# Nanobody variants against a carrier domain-containing protein from Pseudomonadota

Target sequence: MSSTAQPPIPASGDASEQSPIEKELAVLLVNALNLEVAPEDIVPTDPLYGEGLGLDSIDILEVALEVSRRYGFQLRSDDERNQQIFQSLRTLATHVAEHRVAT

Starting nanobody, numbered sequentially along the chain like the target: QVQLQESGGGLVQPGGSLRLSCAASGSDVSSFANGWYRQAPGKQRELVAAIGTEHRNKYADSVKGRFTISRDNAKNTVYLQMNSLKPEDTAVYYCTAFNAIFFQMYWGQGTQVTVSS

The predicted pose of the binder on its target:
Amino acid sequence: MSSTAQPPIPASGDASEQSPIEKELAVLLVNALNLEVAPEDIVPTDPLYGEGLGLDSIDILEVALEVSRRYGFQLRSDDERNQQIFQSLRTLATHVAEHRVAT
Amino acid sequence: QVQLQESGGGLVQPGGSLRLSCAASGSDVSSFANGWYRQAPGKQRELVAAIGTEHRNKYADSVKGRFTISRDNAKNTVYLQMNSLKPEDTAVYYCTAFNAIFFQMYWGQGTQVTVSS
Repeated sequence: MSSTAQPPIPASGDASEQSPIEKELAVLLVNALNLEVAPEDIVPTDPLYGEGLGLDSIDILEVALEVSRRYGFQLRSDDERNQQIFQSLRTLATHVAEHRVAT
Repeated sequence: QVQLQESGGGLVQPGGSLRLSCAASGSDVSSFANGWYRQAPGKQRELVAAIGTEHRNKYADSVKGRFTISRDNAKNTVYLQMNSLKPEDTAVYYCTAFNAIFFQMYWGQGTQVTVSS
């Protein structure tokens, strides 16, 4: 770890508060999967698969493909980052925001 | 390395039937969510049917009651039985295998289904 002092960096947002891109993704997920939770009620840091939203293997397949299609990035079968990218609404939104800027 | 090979496509008259097969190698199909997707010219790829590791099946509304997905673990093969075929079912059909734990997605090369008189 660097010994150089850095200013404190605040968290990128409240764990329970959705950013604009997270709100967009929440609507996409609810609509694509016909979830019974309101999009605004999704906790951005909750796991998508299993606990948290309770999505199963078919649901996660659909999320992976719909997000890749909507935001124009390719889901590589051997990309070890995929597990981190799709961990939560927040991690997915962070990846989408980075991809949007690059394109 | 997981490989998927589709077969069973072809030309069929409206009202006919086809059975698509997706033979897997390199891993067991029971470890994946398996799906069939289709893409018609000029259209986006769409889900047709899926079978999950939790034994849930899902179908597109347009194929419910006509298509049936199944999996034979002993043959390491996923099937799509397509009955009462319509011209609107004309597309390239792709099978998939998806590991939801490691987010690993595999695709076959596709098999053409053409429904025409």

All structures and effects described here come from computational prediction of the binding interface, not from measurement.

## Variant 1

Modeling suggests that, upon swapping Q to R at position 104 and M to F at position 105, the binder gains affinity. In CDR3, M105 lay against target L61, L65 and L75, whereas F105 meets I60, L61, A64, N82 and F86. The ring plausibly fills this largely hydrophobic patch better, and R104 only grazes the target, though their contributions cannot be separated. Despite some lost CDR2 hydrogen bonds, this becomes the working design.

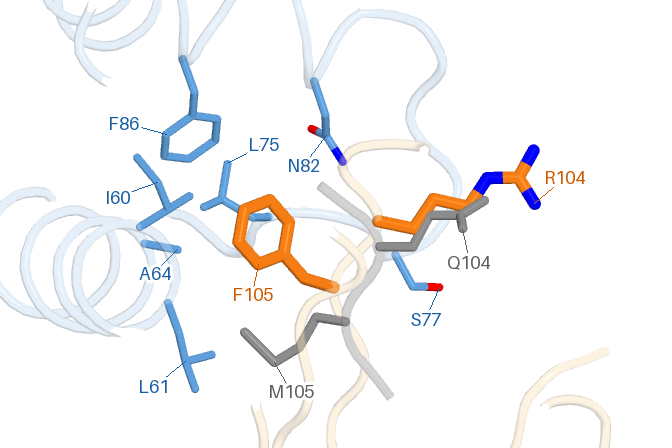
M105F and Q104R by target I60, L61, A64, N82 and F86, with old side chains gray, new ones orange and target residues blue. Throughout, dashed lines are the polar contacts of just the one model drawn; only those that persist from model to model count as bonds in the text.

## Variant 2

Predicted binding by the variant with E to R at position 54 and F to Y at position 105 falls far behind the working design. In CDR2, E54 hydrogen-bonded to target S57 but sat near the like-charged D56, so arginine looks reasonable. Yet the variant has no reliable placement. Burying a tyrosine hydroxyl in the hydrophobic patch may be costly. Neither swap is kept.

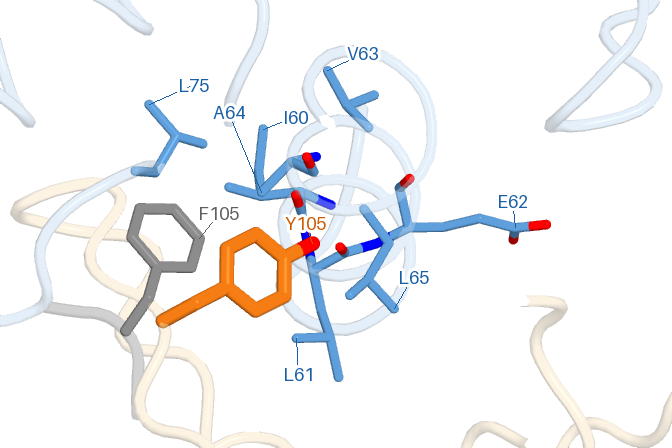
F105Y, laid onto the earlier pose, near target I60, L61, A64 and L75.

## Variant 3

Swapping I to R at position 51 and G to Y at position 52 produces much looser predicted binding than the working design. In CDR2, R51 skims target I58 as isoleucine did, while Y52 adds packing against S57 and I58. These contacts do not explain the loss; the swaps may strain the loop. Both are dropped.

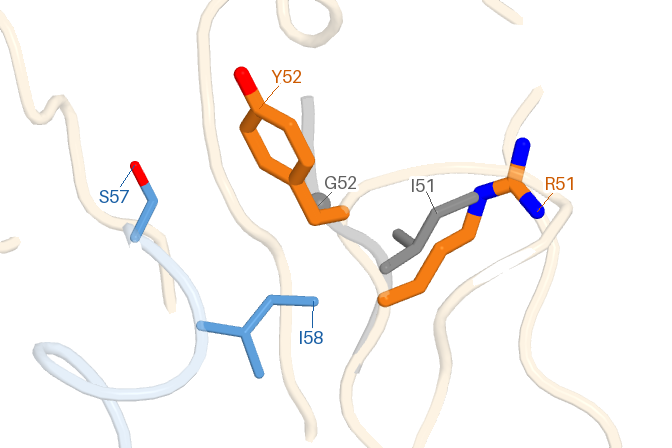
G52Y and I51R beside target S57 and I58.

## Variant 4

With R to K at position 56 and F to I at position 98, the binder is predicted to lose affinity. In CDR2, R56 paired with target D56 and D59 and leaned on I58; lysine keeps only the D56 salt bridge. In CDR3, I98 holds target I60 and L61 but gives up S57. Both replacements seem to have too little reach, and the working design stands.

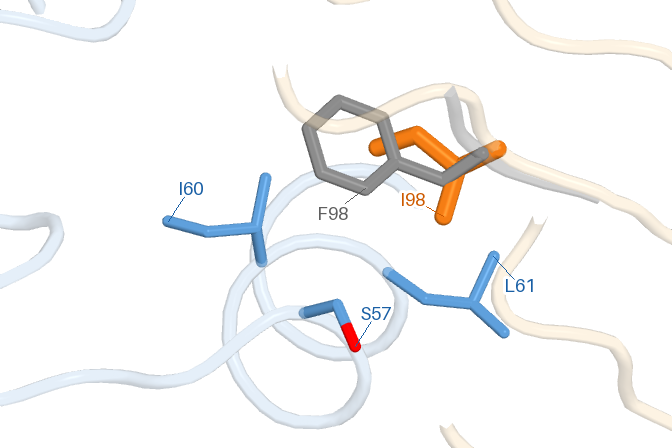
F98I against target S57, I60 and L61.

## Variant 5

Modeled binding with F to S at position 98 and Y to F at position 106 trails the working design badly. The binder's S98 hydrogen-bonds to the backbone of target S57 but abandons I60 and L61, probably a poor trade on a nonpolar surface. Position 106 loses only a glancing contact with target S77. Both swaps are discarded.

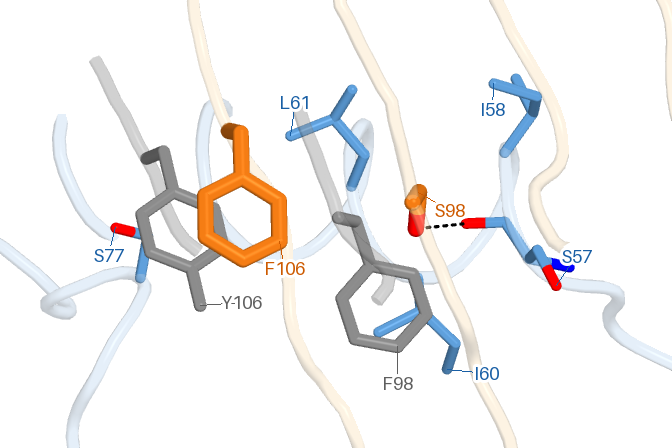
F98S and Y106F with target S57, I60, L61 and S77.

## Variant 6

Swapping K to R at position 58 and A to V at position 100 gives looser predicted binding. In CDR2, R58 retains the salt bridge to target E62 and adds D56 and D59, but the binder's R56 loses D59 and I58. The two arginines may be competing for the same partners. In CDR3, V100 adds target S57 to its Y49 contact. Neither swap carries forward.

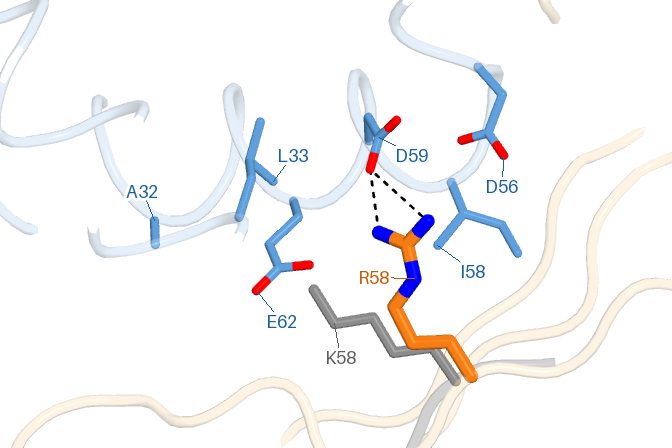
K58R near target D56, I58, D59 and E62.

## Variant 7

Modeling suggests that, after F to Y at position 98 and A to V at position 100, the binder loses affinity. Y98 keeps target I60 and L61 but not S57, and V100 moves from target Y49 to S57. The binder's F103 also loses Y49, hinting that the added bulk unsettles CDR3. The working design is unchanged.

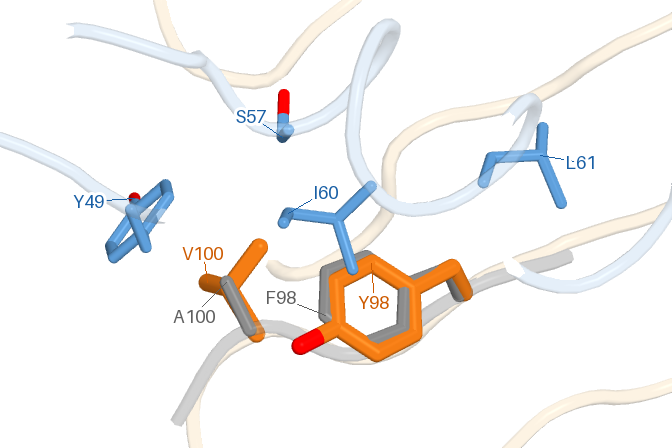
F98Y and A100V among target Y49, S57, I60 and L61.

## Variant 8

Predicted binding with G to R at position 52 and F to L at position 98 is weaker than the working design's. R52 forms salt bridges to target D56 and D59, but the binder shifts and its R56 lets go of D56 and I58. L98 loses target I60. Again, a new arginine appears to displace existing contacts, and the pair is set aside.

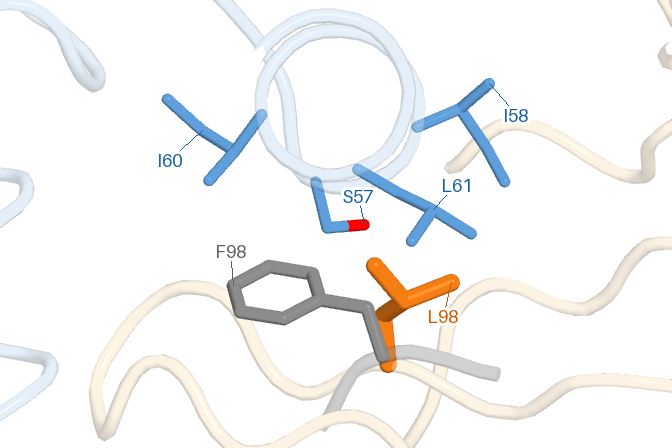
F98L beside target S57, I58, I60 and L61.

## Variant 9

Swapping I to R at position 51 and Y to Q at position 106 loosens predicted binding. R51 still only brushes target I58, and Q106 has no lasting partner. Elsewhere, the binder's A33 loses target I58 and its F103 loses a backbone hydrogen bond to N82, so the cost looks indirect. Neither swap is retained.

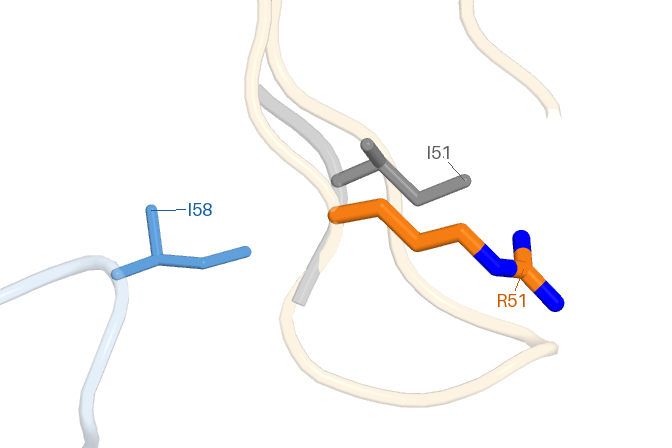
I51R near target I58.

## Variant 10

With G to W at position 52 and K to L at position 58, the modeled binder loses affinity. W52 rests on target S57 and I58, while L58 keeps I58 but cannot form lysine's salt bridge to E62. Losing that charge pair probably matters, though position 52 may also lack room for a large side chain. The working design stays.

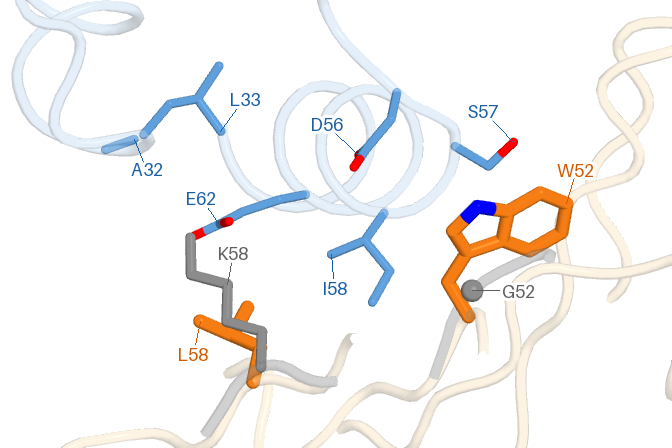
K58L and G52W near target S57, I58 and E62.

## Variant 11

Predicted binding with F to N at position 98 and F to Y at position 103 drops far below the working design. F98 covered target S57, I60 and L61, while F103, also in CDR3, covered Y49, N82, Q83 and F86. The variant cannot be docked with confidence, perhaps because both nonpolar anchors become more polar. Both swaps are rejected.

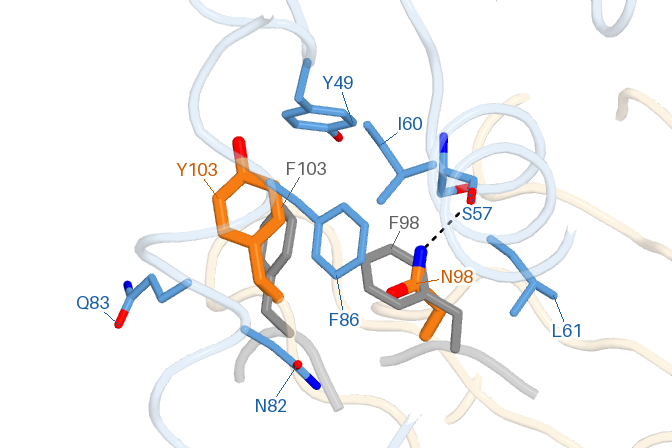
F103Y and F98N with target Y49, I60, L61, N82 and F86.

## Variant 12

Swapping F to V at position 102 and F to W at position 103 produces tighter predicted binding than the working design. W103 preserves phenylalanine's contacts, including the backbone hydrogen bond to target N82, and also reaches I60. Position 102 has no persistent contact either way, so the larger ring is the likelier contributor. Framework R45 also gains a hydrogen bond to the backbone of target L65. This is the new working design.

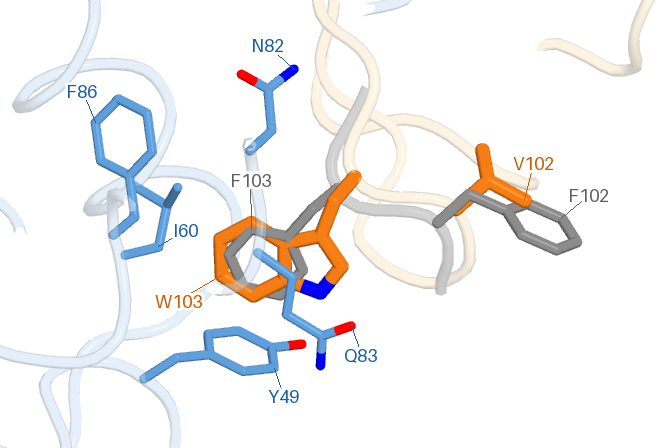
F103W and F102V by target Y49, I60, N82, Q83 and F86.

## Variant 13

Modeling suggests that, upon F to H at position 32 and N to V at position 34, the binder gains affinity. In CDR1, position 32 stays clear of the target and position 34 only grazes target L61, before and after. The binder's W103 even loses target F86. The contacts offer no explanation, though a subtle change in loop shape is possible. Both swaps join the working design.

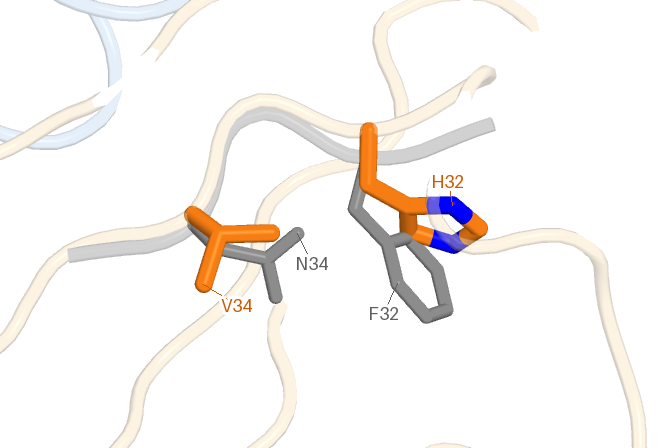
N34V and F32H, with no target residue close enough to be drawn.

## Variant 14

Predicted binding with A to M at position 33 and F to S at position 105 lags far behind the working design. In CDR1, A33 fitted against target S57 and I58. F105 by now spans target I60, L61, A64, L75, N82 and F86, with backbone hydrogen bonds to S77. No dependable binding arrangement emerges; serine presumably leaves that patch unfilled, and methionine may crowd its site. Neither is kept.

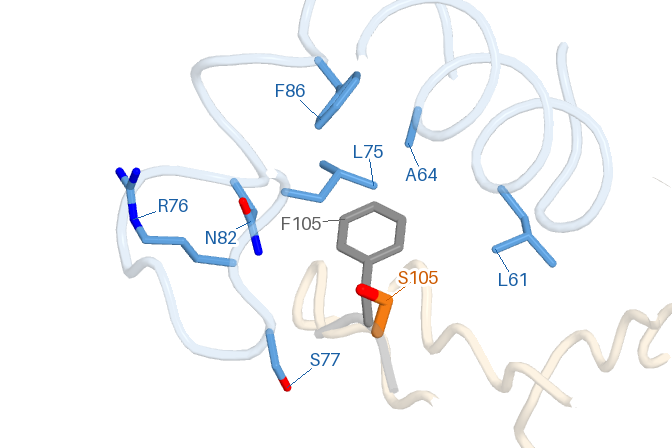
F105S, laid onto the earlier pose, by target L61, A64, L75, S77 and F86.

## Variant 15

Swapping R to W at position 56 and F to L at position 105 gives much looser predicted binding. W56 forfeits both salt bridges to target D56 and D59, and L105 retains only A64 and L75. Leucine is hydrophobic but apparently too small to span the site. With both anchors diminished, neither can take all the blame. The working design holds.

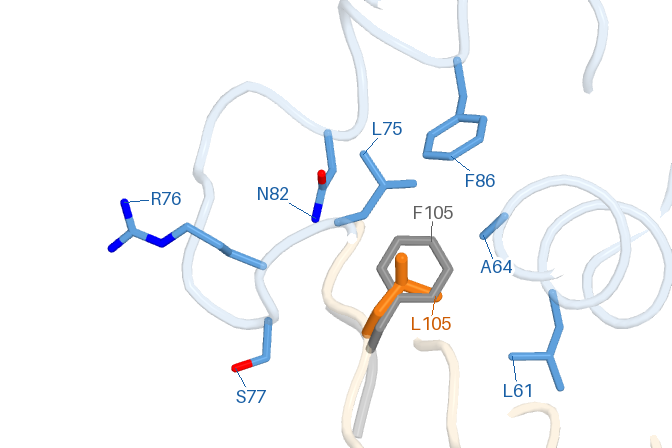
F105L among target L61, A64, L75, S77, N82 and F86.

## Variant 16

With R to W at position 56 and W to Y at position 103, the binder is predicted to lose a great deal of affinity. The neutral W56 again cannot pair with the target's aspartates. Y103 keeps target N82 and Q83 and picks up F86, but loses Y49 and I60. Lost charge pairing and a smaller ring plausibly both contribute, and the swaps are dropped.

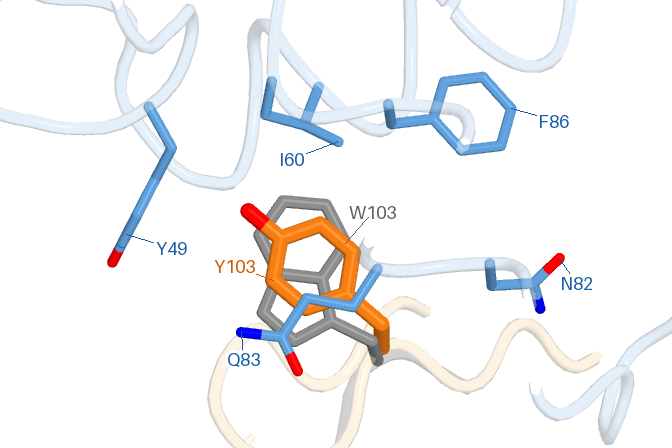
W103Y beside target Y49, I60, N82, Q83 and F86.

## What this target wants from a binder

The best design is variant 13, carrying F32H, N34V, F102V, F103W, Q104R and M105F. Its predicted binding is far better than the start's, with moderate confidence in the modeled interface.

Final sequence: QVQLQESGGGLVQPGGSLRLSCAASGSDVSSHAVGWYRQAPGKQRELVAAIGTEHRNKYADSVKGRFTISRDNAKNTVYLQMNSLKPEDTAVYYCTAFNAIVWRFYWGQGTQVTVSS

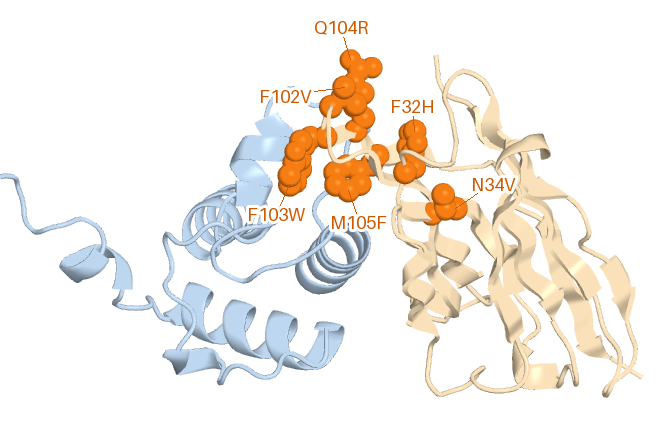
The final complex, target pale blue and binder pale orange, with side chains that differ from the start as orange spheres.

Because swaps always came in pairs, preferences at single positions are inferences. The predictions favor large, mostly nonpolar aromatics in CDR3: F98 against target S57, I60 and L61, W103 against Y49, I60, N82 and Q83, and F105 across the patch including L61, A64, L75 and F86. In CDR2 they favor positive charge, with R56 pairing with target D56 and D59, and K58 with E62. Framework Y37 and Q44, never varied, support the interface at target L65 and R69.

The predictions also favor keeping the binder's A33, G52 and A100 small and I51 in place. They argue against smaller or more polar replacements for the three aromatics, tyrosine included, against neutralizing positions 56 or 58, and against extra arginines that compete for aspartates already engaged.